# Designing a minibinder against YajQ

The target is the cyclic di-GMP-binding protein YajQ from Salmonella typhimurium.

Target sequence: MPSFDIVSEVDLQEARNGVDNAVREVESRFDFRGVEATIELNDANKTIKVLSESDFQVNQLLDILRAKLLKRGIEGASLDVPDEFVHSGKTWYVEAKLKQGIESAVQKKIVKLIKDSKLKVQAQIQGEEIRVTGKSRDDLQSVMALVRGGDLGQPFQFKNFRD

Starting binder sequence: MSKAEEIRAELEIWQGIHREVLSKLSDIWRYIRKNKKKLSKSELADLEAIQNRLLAIRDAILEYLMELEEELKKQ

The predicted pose of the binder on its target:
Amino acid sequence: MPSFDIVSEVDLQEARNGVDNAVREVESRFDFRGVEATIELNDANKTIKVLSESDFQVNQLLDILRAKLLKRGIEGASLDVPDEFVHSGKTWYVEAKLKQGIESAVQKKIVKLIKDSKLKVQAQIQGEEIRVTGKSRDDLQSVMALVRGGDLGQPFQFKNFRD
Amino acid sequence: MSKAEEIRAELEIWQGIHREVLSKLSDIWRYIRKNKKKLSKSELADLEAIQNRLLAIRDAILEYLMELEEELKKQ
């Protein structure tokens, strides 16, 4: 029976490349000369720590980071940045989280969206992914279009296509 | 007082002023973030204009600091 998986994946090597490019830009910028500024990816936790001497400058670093991640195909929606930055001693920082996998609330929205469509498909939550199964390839294509157009707060990829 | 000592004293003063300008940029940025839903479009535009003026002042201070650092290297 034809099927595919809906996933929301972040390529950590491309995230590393984007972070490295952001660090290089910060190191070249006049307005960060003599300013403590770091952007660090933690692969295990899938977080990016952004630190500088003020929360204003942390936001400037985030703007640079988002631009470099986008050039690596990592959309801003993949990065969860807390509203509150942390003040610690003479520095400020934030830990942004790379959204690996479909969030539980978003999974529920996708399942509801597919159910409300009345398409003859079955959507099954499998861990951090959703499997869509149906007899019609046209219905599966319609599900992909529906999810792409849904504005659901994460980017999605469709993979593991089966006959 | 040597020329180098005069330049170092000037650097200390303007590094302090630079930190104060950054502090005000942070205050305004934080105020806007906390009050964005309460601010009218006109009020937000006025605050953003103030931010832009402070950024211009920050840039001028950074240029002066660079000039002082270059002059110190000549001593």
């Amino acid at each position: 029976m034809p099927s595919f998986d809906i996933v929301s994946e972040v390529d950590l090597q491309e995230a590393r490349n984007g972070v490295d490019n952001a660090v290089r830009e910060v190191e070249s910028r006049f307005d960060f000369r003599g300013v403590e500024a770091t952007i660090e990816l933690n692969d295990a936790n899938k977080t990016i720590k952004v630190l500088s001497e003020s929360d204003f400058q942390v936001n400037q670093l985030l703007d640079i980071l988002r631009a470099k991640l986008l050039k690596r195909g990592i959309e801003g929606a993949s990065l969860d940045v807390p509203d509150e930055f942390v003040h610690s001693g003479k520095t400020w920082y934030v830990e942004a989280k790379l959204k690996q996998g479909i969030e539980s609330a978003v999974q529920k929205k996708i399942v509801k969206l597919i159910k409300d469509s009345k398409l003859k498909v079955q959507a099954q939550i499998q861990g951090e992914e959703i499997r869509v199964t149906g007899k019609s390839r046209d219905d599966l294509q319609s599900v992909m279009a529906l999810v792409r157009g849904g504005d659901l707060g994460q980017p999605f990829q469709f993979k593991n296509f089966r006959d | 007082m040597s020329k180098a000592e005069e330049i170092r004293a000037e650097l200390e003063i303007w590094q302090g002023i630079h930190r104060e300008v950054l502090s005000k940029l942070s205050d305004i940025w934080r105020y806007i973030r906390k009050n964005k839903k309460k601010l009218s479009k006109s009020e937000l535009a006025d605050l953003e204009a103030i931010q832009n003026r402070l950024l211009a002042i920050r840039d001028a201070i950074l240029e002066y600091l660079m000039e002082l650092e270059e002059e110190l290297k000549k001593q």

All structures and outcomes here were computed, not measured in experiments.

## The target's D55 and F30 regions

Trial 1 combined S26H and R58D. Binder S26 had hydrogen-bonded to target D55, while R58 grazed target D31 and Q60. On assessment, the variant was predicted to underperform the start, which remained the working design. No reliable binding arrangement emerged. Histidine may have crowded its site, or aspartate may have repelled target D31.

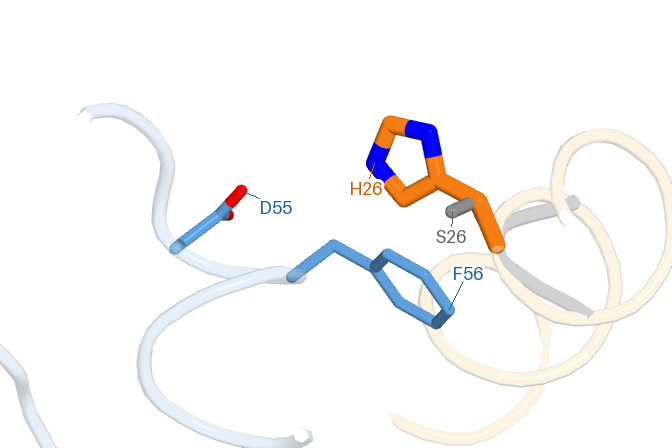
S26H near target D55 and F56, with the old side chain gray, the new one orange and target residues blue. Throughout, dashed lines are the polar contacts of just the one model drawn; the text follows the consensus of the predictions, so the two can differ.

Trial 2 made E63D, shortening a side chain that brushed target F30. The binder bearing it was predicted to stick about as well as the working design, and it was not kept. The aspartate had no steady contact, suggesting that this position contributed little.

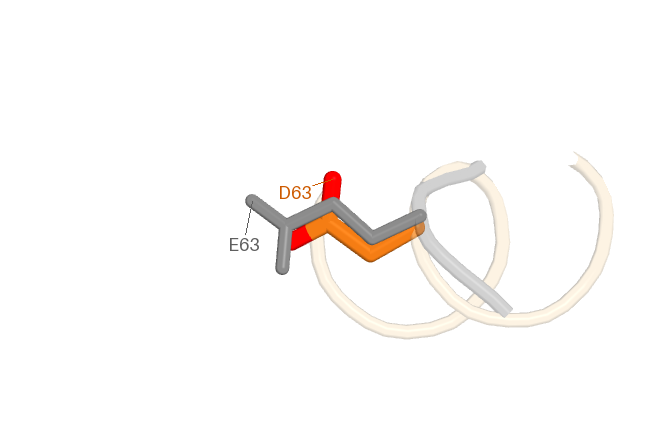
E63D, with no target residue near enough to be drawn.

Trial 3 paired W29Y with R30F. Binder W29 had rested against target D55, F56, N59 and F85, while R30 formed a salt bridge with target D55 and leaned on target W92. With these mutations in place, predicted binding fell. The complex could not be modelled confidently. A smaller ring, a lost positive charge or both may have been responsible.

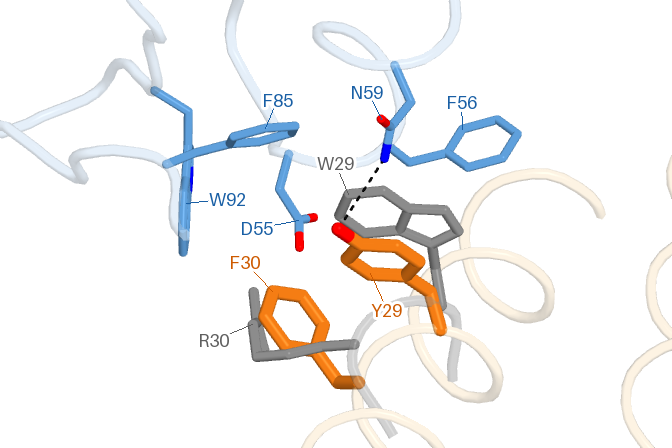
W29Y and R30F with target D55, F56, N59, F85 and W92.

Trial 4 introduced Q15L, L25A and S26A in the first helix. Binder Q15 had no steady partner, L25 lay against target F56, and S26 hydrogen-bonded to target D55. The computed verdict was strongly stabilizing for binding, and this became the working design. Both alanines packed against target F56, and L15 grazed target F30. Binder H18 and L65 gained packing against target D31 and F30, respectively, while L22 and L55 lost theirs. Small side chains may have let the helix settle around target F56, though no mutation was tested alone.

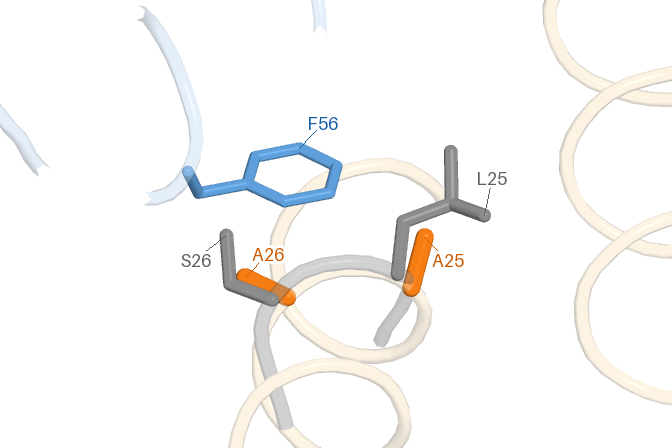
S26A and L25A beside target F56.

## Around target F56 and D31

Trial 5 combined A26G, R30W and L62D. Binder A26 had touched target F56, R30 paired with target D55, and L62 covered target R29 and D31. The prediction was a binder likely looser than the working design. G26 and W30 only skimmed the former partners, and D62 met target F30 but sat near the like-charged D31. Repulsion and the lost R30 salt bridge were plausible costs, even though binder R33 now paired with target D55.

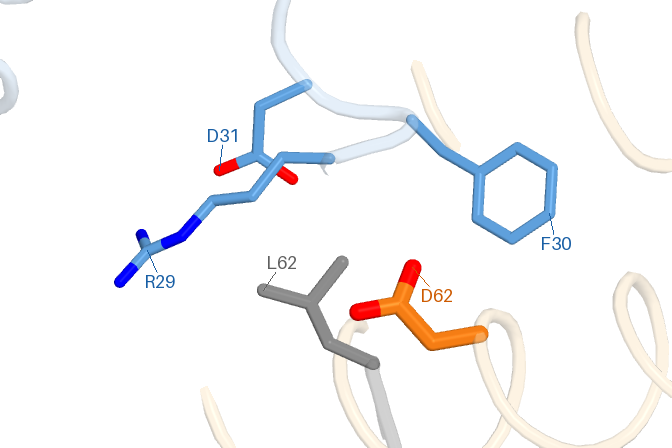
L62D among target R29, F30 and D31.

Trial 6 made I50R and Q51Y in the second helix. Binder I50 had no lasting contact, and Q51 only just reached target F56. This form was predicted to grip the target more tightly and became the working design. Y51 lay against target F56 and hydrogen-bonded to target N59, while R50 found no steady partner. Tyrosine's ring and hydroxyl may suit this partly polar surface, but an indirect benefit from arginine was also possible.

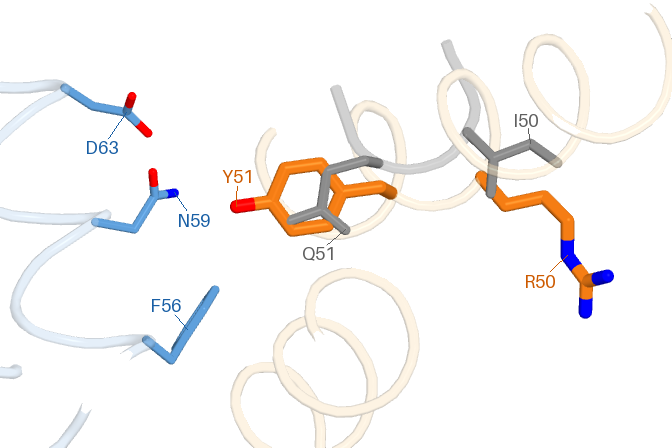
Q51Y and I50R with target F56, N59 and D63.

Trial 7 brought together A26F, W29H and R33V. Binder A26 had contacted target F56, W29 spanned the patch from target F56 to F85, and R33 hydrogen-bonded to the backbone of target D83. When assessed, the variant fell far short of the working design in predicted binding. It had no dependable placement on the target. Phenylalanine may have been too bulky, histidine offered less packing surface, and valine's side chain could not hydrogen-bond.

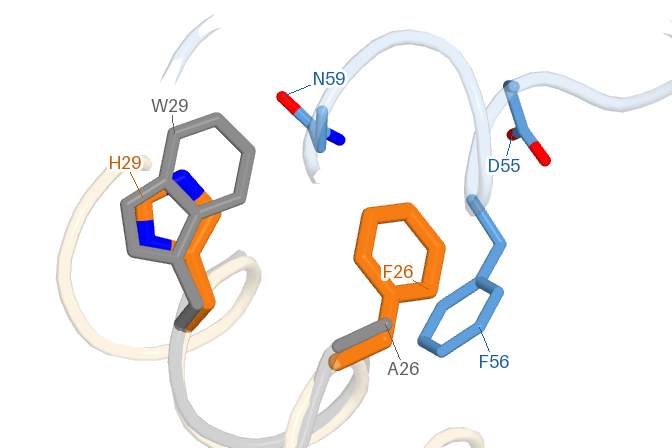
W29H and A26F near target D55, F56 and N59.

Trial 8 paired L15Y with L62N. Binder L15 had grazed target F30, and L62 rested on target R29 and D31. The binder carrying both was expected to stick about as well as the working design, which was retained. Y15 brushed target R33, while N62 touched target F30 and hydrogen-bonded to D31. That bond may have offset the one lost between binder Y51 and target N59.

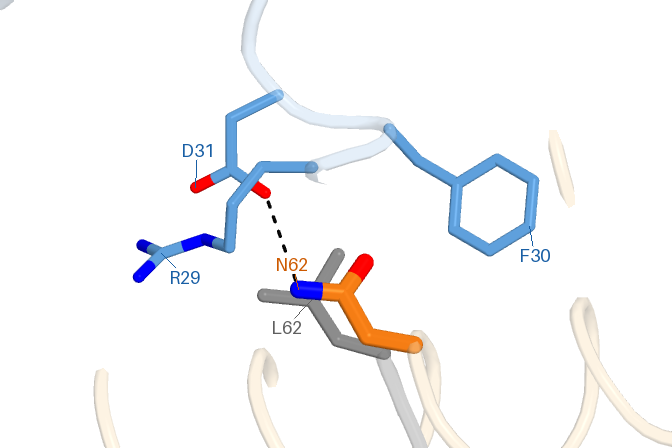
L62N with target R29, F30 and D31.

Trial 9 introduced S23G, A26G and M66S. Binder S23 had no steady partner, A26 met target F56, and M66 lay against target F30. With these in place, predicted binding dipped slightly. G26 and S66 kept only glancing contact, although binder L15, L22 and A25 gained packing. Losing methionine's reach, or loosening the helix with glycines, may have caused the dip.

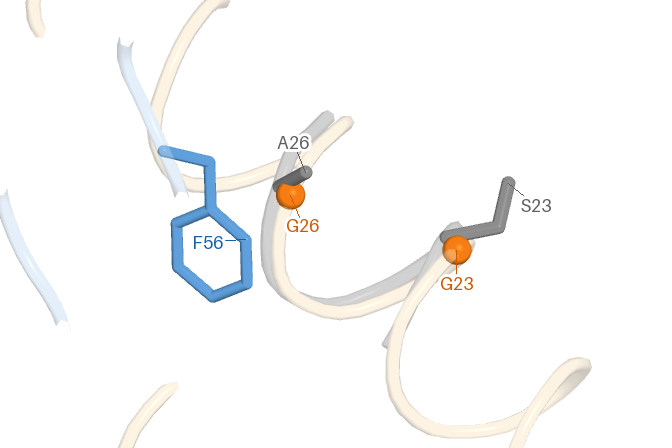
A26G and S23G with target F56.

Trial 10 tested A26G alone, removing the methyl group that touched target F56. The computed verdict was neutral for binding, and alanine stayed. Glycine scarcely reached the ring, but binder A25 now packed against it, perhaps compensating. The setbacks in trials 5 and 9 therefore probably involved their other mutations.

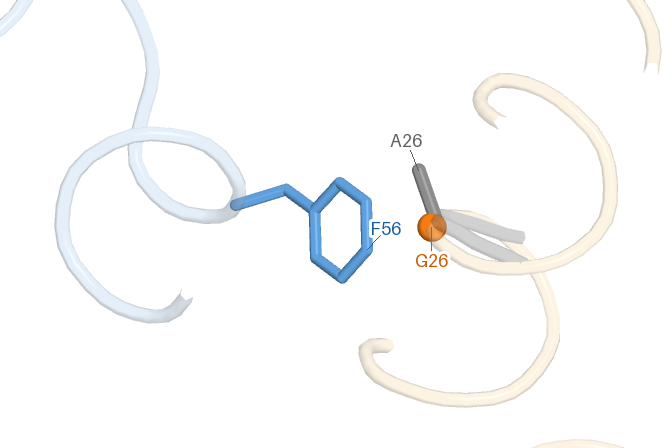
A26G beside target F56.

## The target loop from R29 to R33

Trial 11 combined L15S, A26I and E69Q. Binder L15 had brushed target F30, A26 met target F56, and E69 touched target F30 while forming a salt bridge with target R33. The modelled binder was likely looser than the working design. S15 lost contact, and Q69 kept the packing but not the bridge. I26 still met target F56, but binder H18, Y51 and L62 each lost an interaction. The missing charge or extra bulk at position 26 could explain the result.

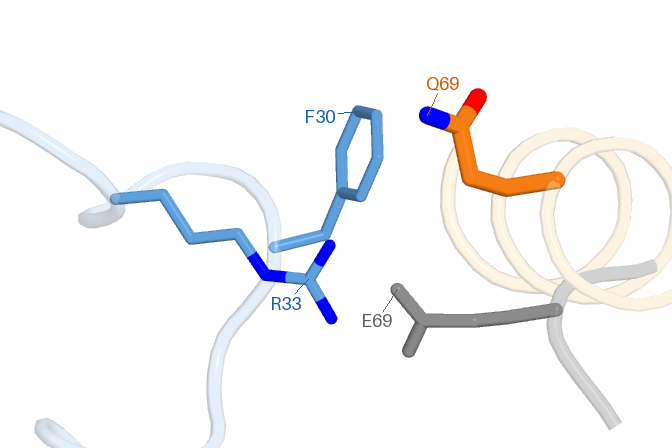
E69Q near target F30 and R33.

Trial 12 made H18L, at a residue resting against target D31. The H18L form was predicted to grip slightly more tightly and became the working design. Leucine kept that contact, binder L15 and A25 packed against target F30 and F56, respectively, and R58 hydrogen-bonded to target Q60. The small gain may have come from subtle reseating across the interface.

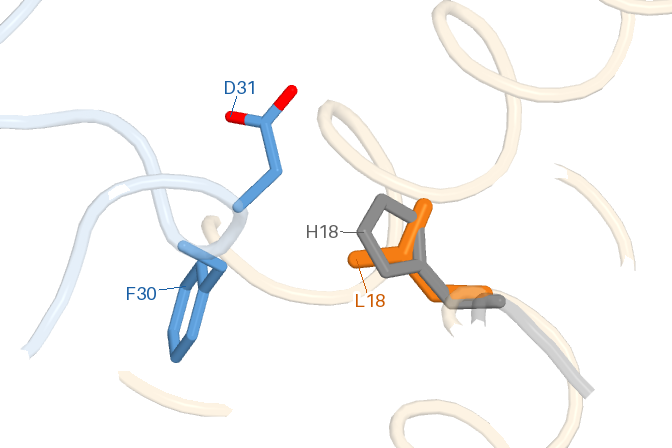
H18L beside target F30 and D31.

Trial 13 tested L62N alone, replacing a leucine that lay across target R29, F30 and D31. On assessment, it was predicted to perform like the working design and was not adopted. N62 hydrogen-bonded to the backbone of target F30, and binder L18 and L22 added packing on the loop, while R58 lost its bond to target Q60. A neutral polar residue apparently made an even trade here.

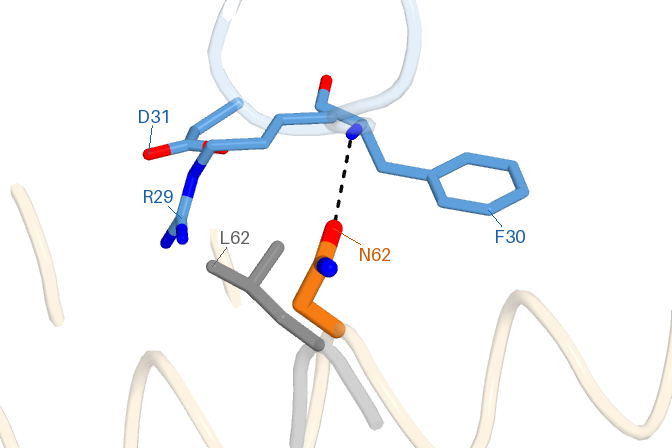
L62N against target R29, F30 and D31.

## The surface around target N59

Trial 14 combined W29Q, R58H and L62D. Binder W29 had covered target D55, F56, N59 and F85, R58 bonded to target Q60 near the like-charged target R29, and L62 lay on the target's F30 loop. The binder bearing these was predicted to stick far worse than the working design. No trustworthy complex emerged, so contacts could not explain the drop. Losing the aromatic ring and placing an acid near target D31 were plausible causes.

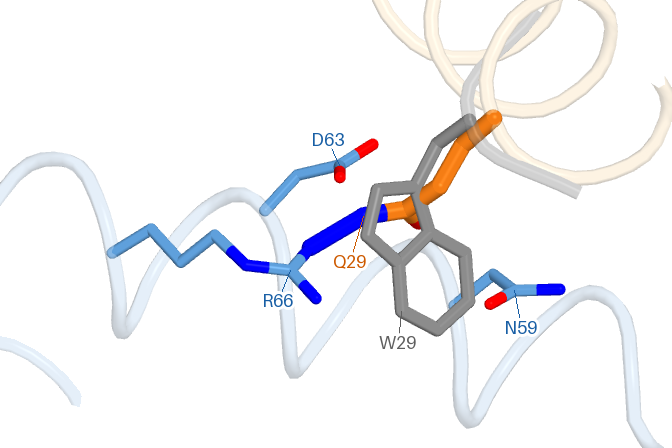
W29Q with target N59, D63 and R66.

Trial 15 made Y51L, A56E and E63D. Of these binder residues, only Y51 had steady partners, target F56 and N59. With the mutations in place, predicted binding stayed about level, and they were not kept. None of the new side chains held a steady contact. The contacts did not explain why tyrosine could be spared, which cautioned against crediting it alone for trial 6.

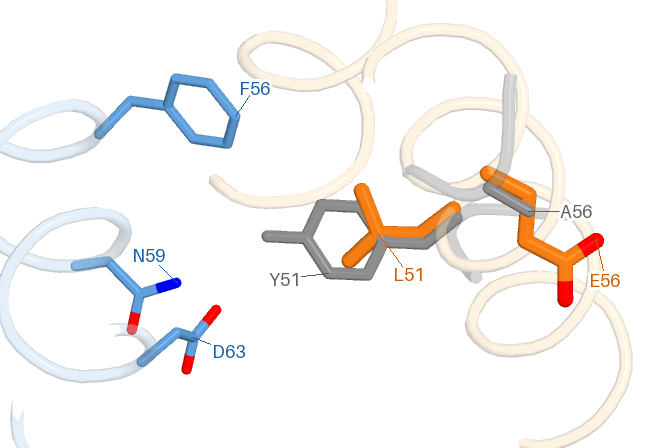
Y51L and A56E with target F56, N59 and D63.

Trial 16 introduced W29Y, R33K and L62N. Binder W29 had covered the target's F56 patch, R33 bonded to the backbone of target D83, and L62 rested on the target's F30 loop. This form was predicted to grip about as tightly as the working design, which was retained. Y29 kept target D55, F56 and N59 but lost F85. K33 formed a salt bridge with target D55, and N62 bonded to the backbone of target F30. Tyrosine thus seemed adequate here, suggesting that trial 3 reflected R30F or the different surrounding sequence.

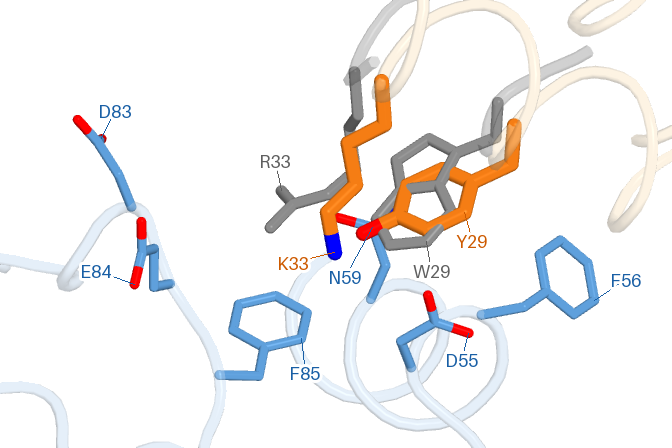
W29Y and R33K with target D55, F56, N59, D83, E84 and F85.

## The whole interface

The best design came from trial 12 and carried Q15L, H18L, L25A, S26A, I50R and Q51Y. It was predicted to bind far better than the start, with a confidently modelled interface.

Final binder sequence: MSKAEEIRAELEIWLGILREVLSKAADIWRYIRKNKKKLSKSELADLEARYNRLLAIRDAILEYLMELEEELKKQ

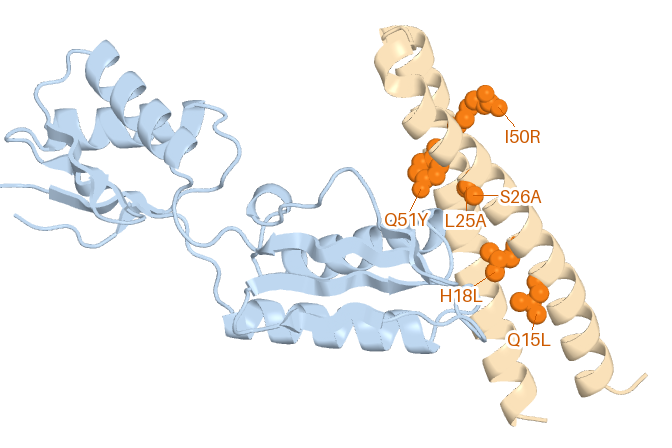
The final complex, with the target pale blue, the binder pale orange and side chains that differ from the start as orange spheres.

Around target F56, the predictions favored a large aromatic residue at binder position 29, small residues at 25 and 26, and positive side chains at 30 and 33 facing target D55 and D83. Binder R50 and Y51 helped as a pair, although the tyrosine appeared replaceable.

Along the target's F30 loop, they favored nonpolar side chains at binder positions 15, 18, 65 and 66, leucine or asparagine at 62, and glutamate at 69 opposite target R33.

The changes to avoid, all inferred from combined mutations, were bulk at binder position 26, histidine or glutamine at 29, loss of arginine at 30 or 58, and aspartate near target D31.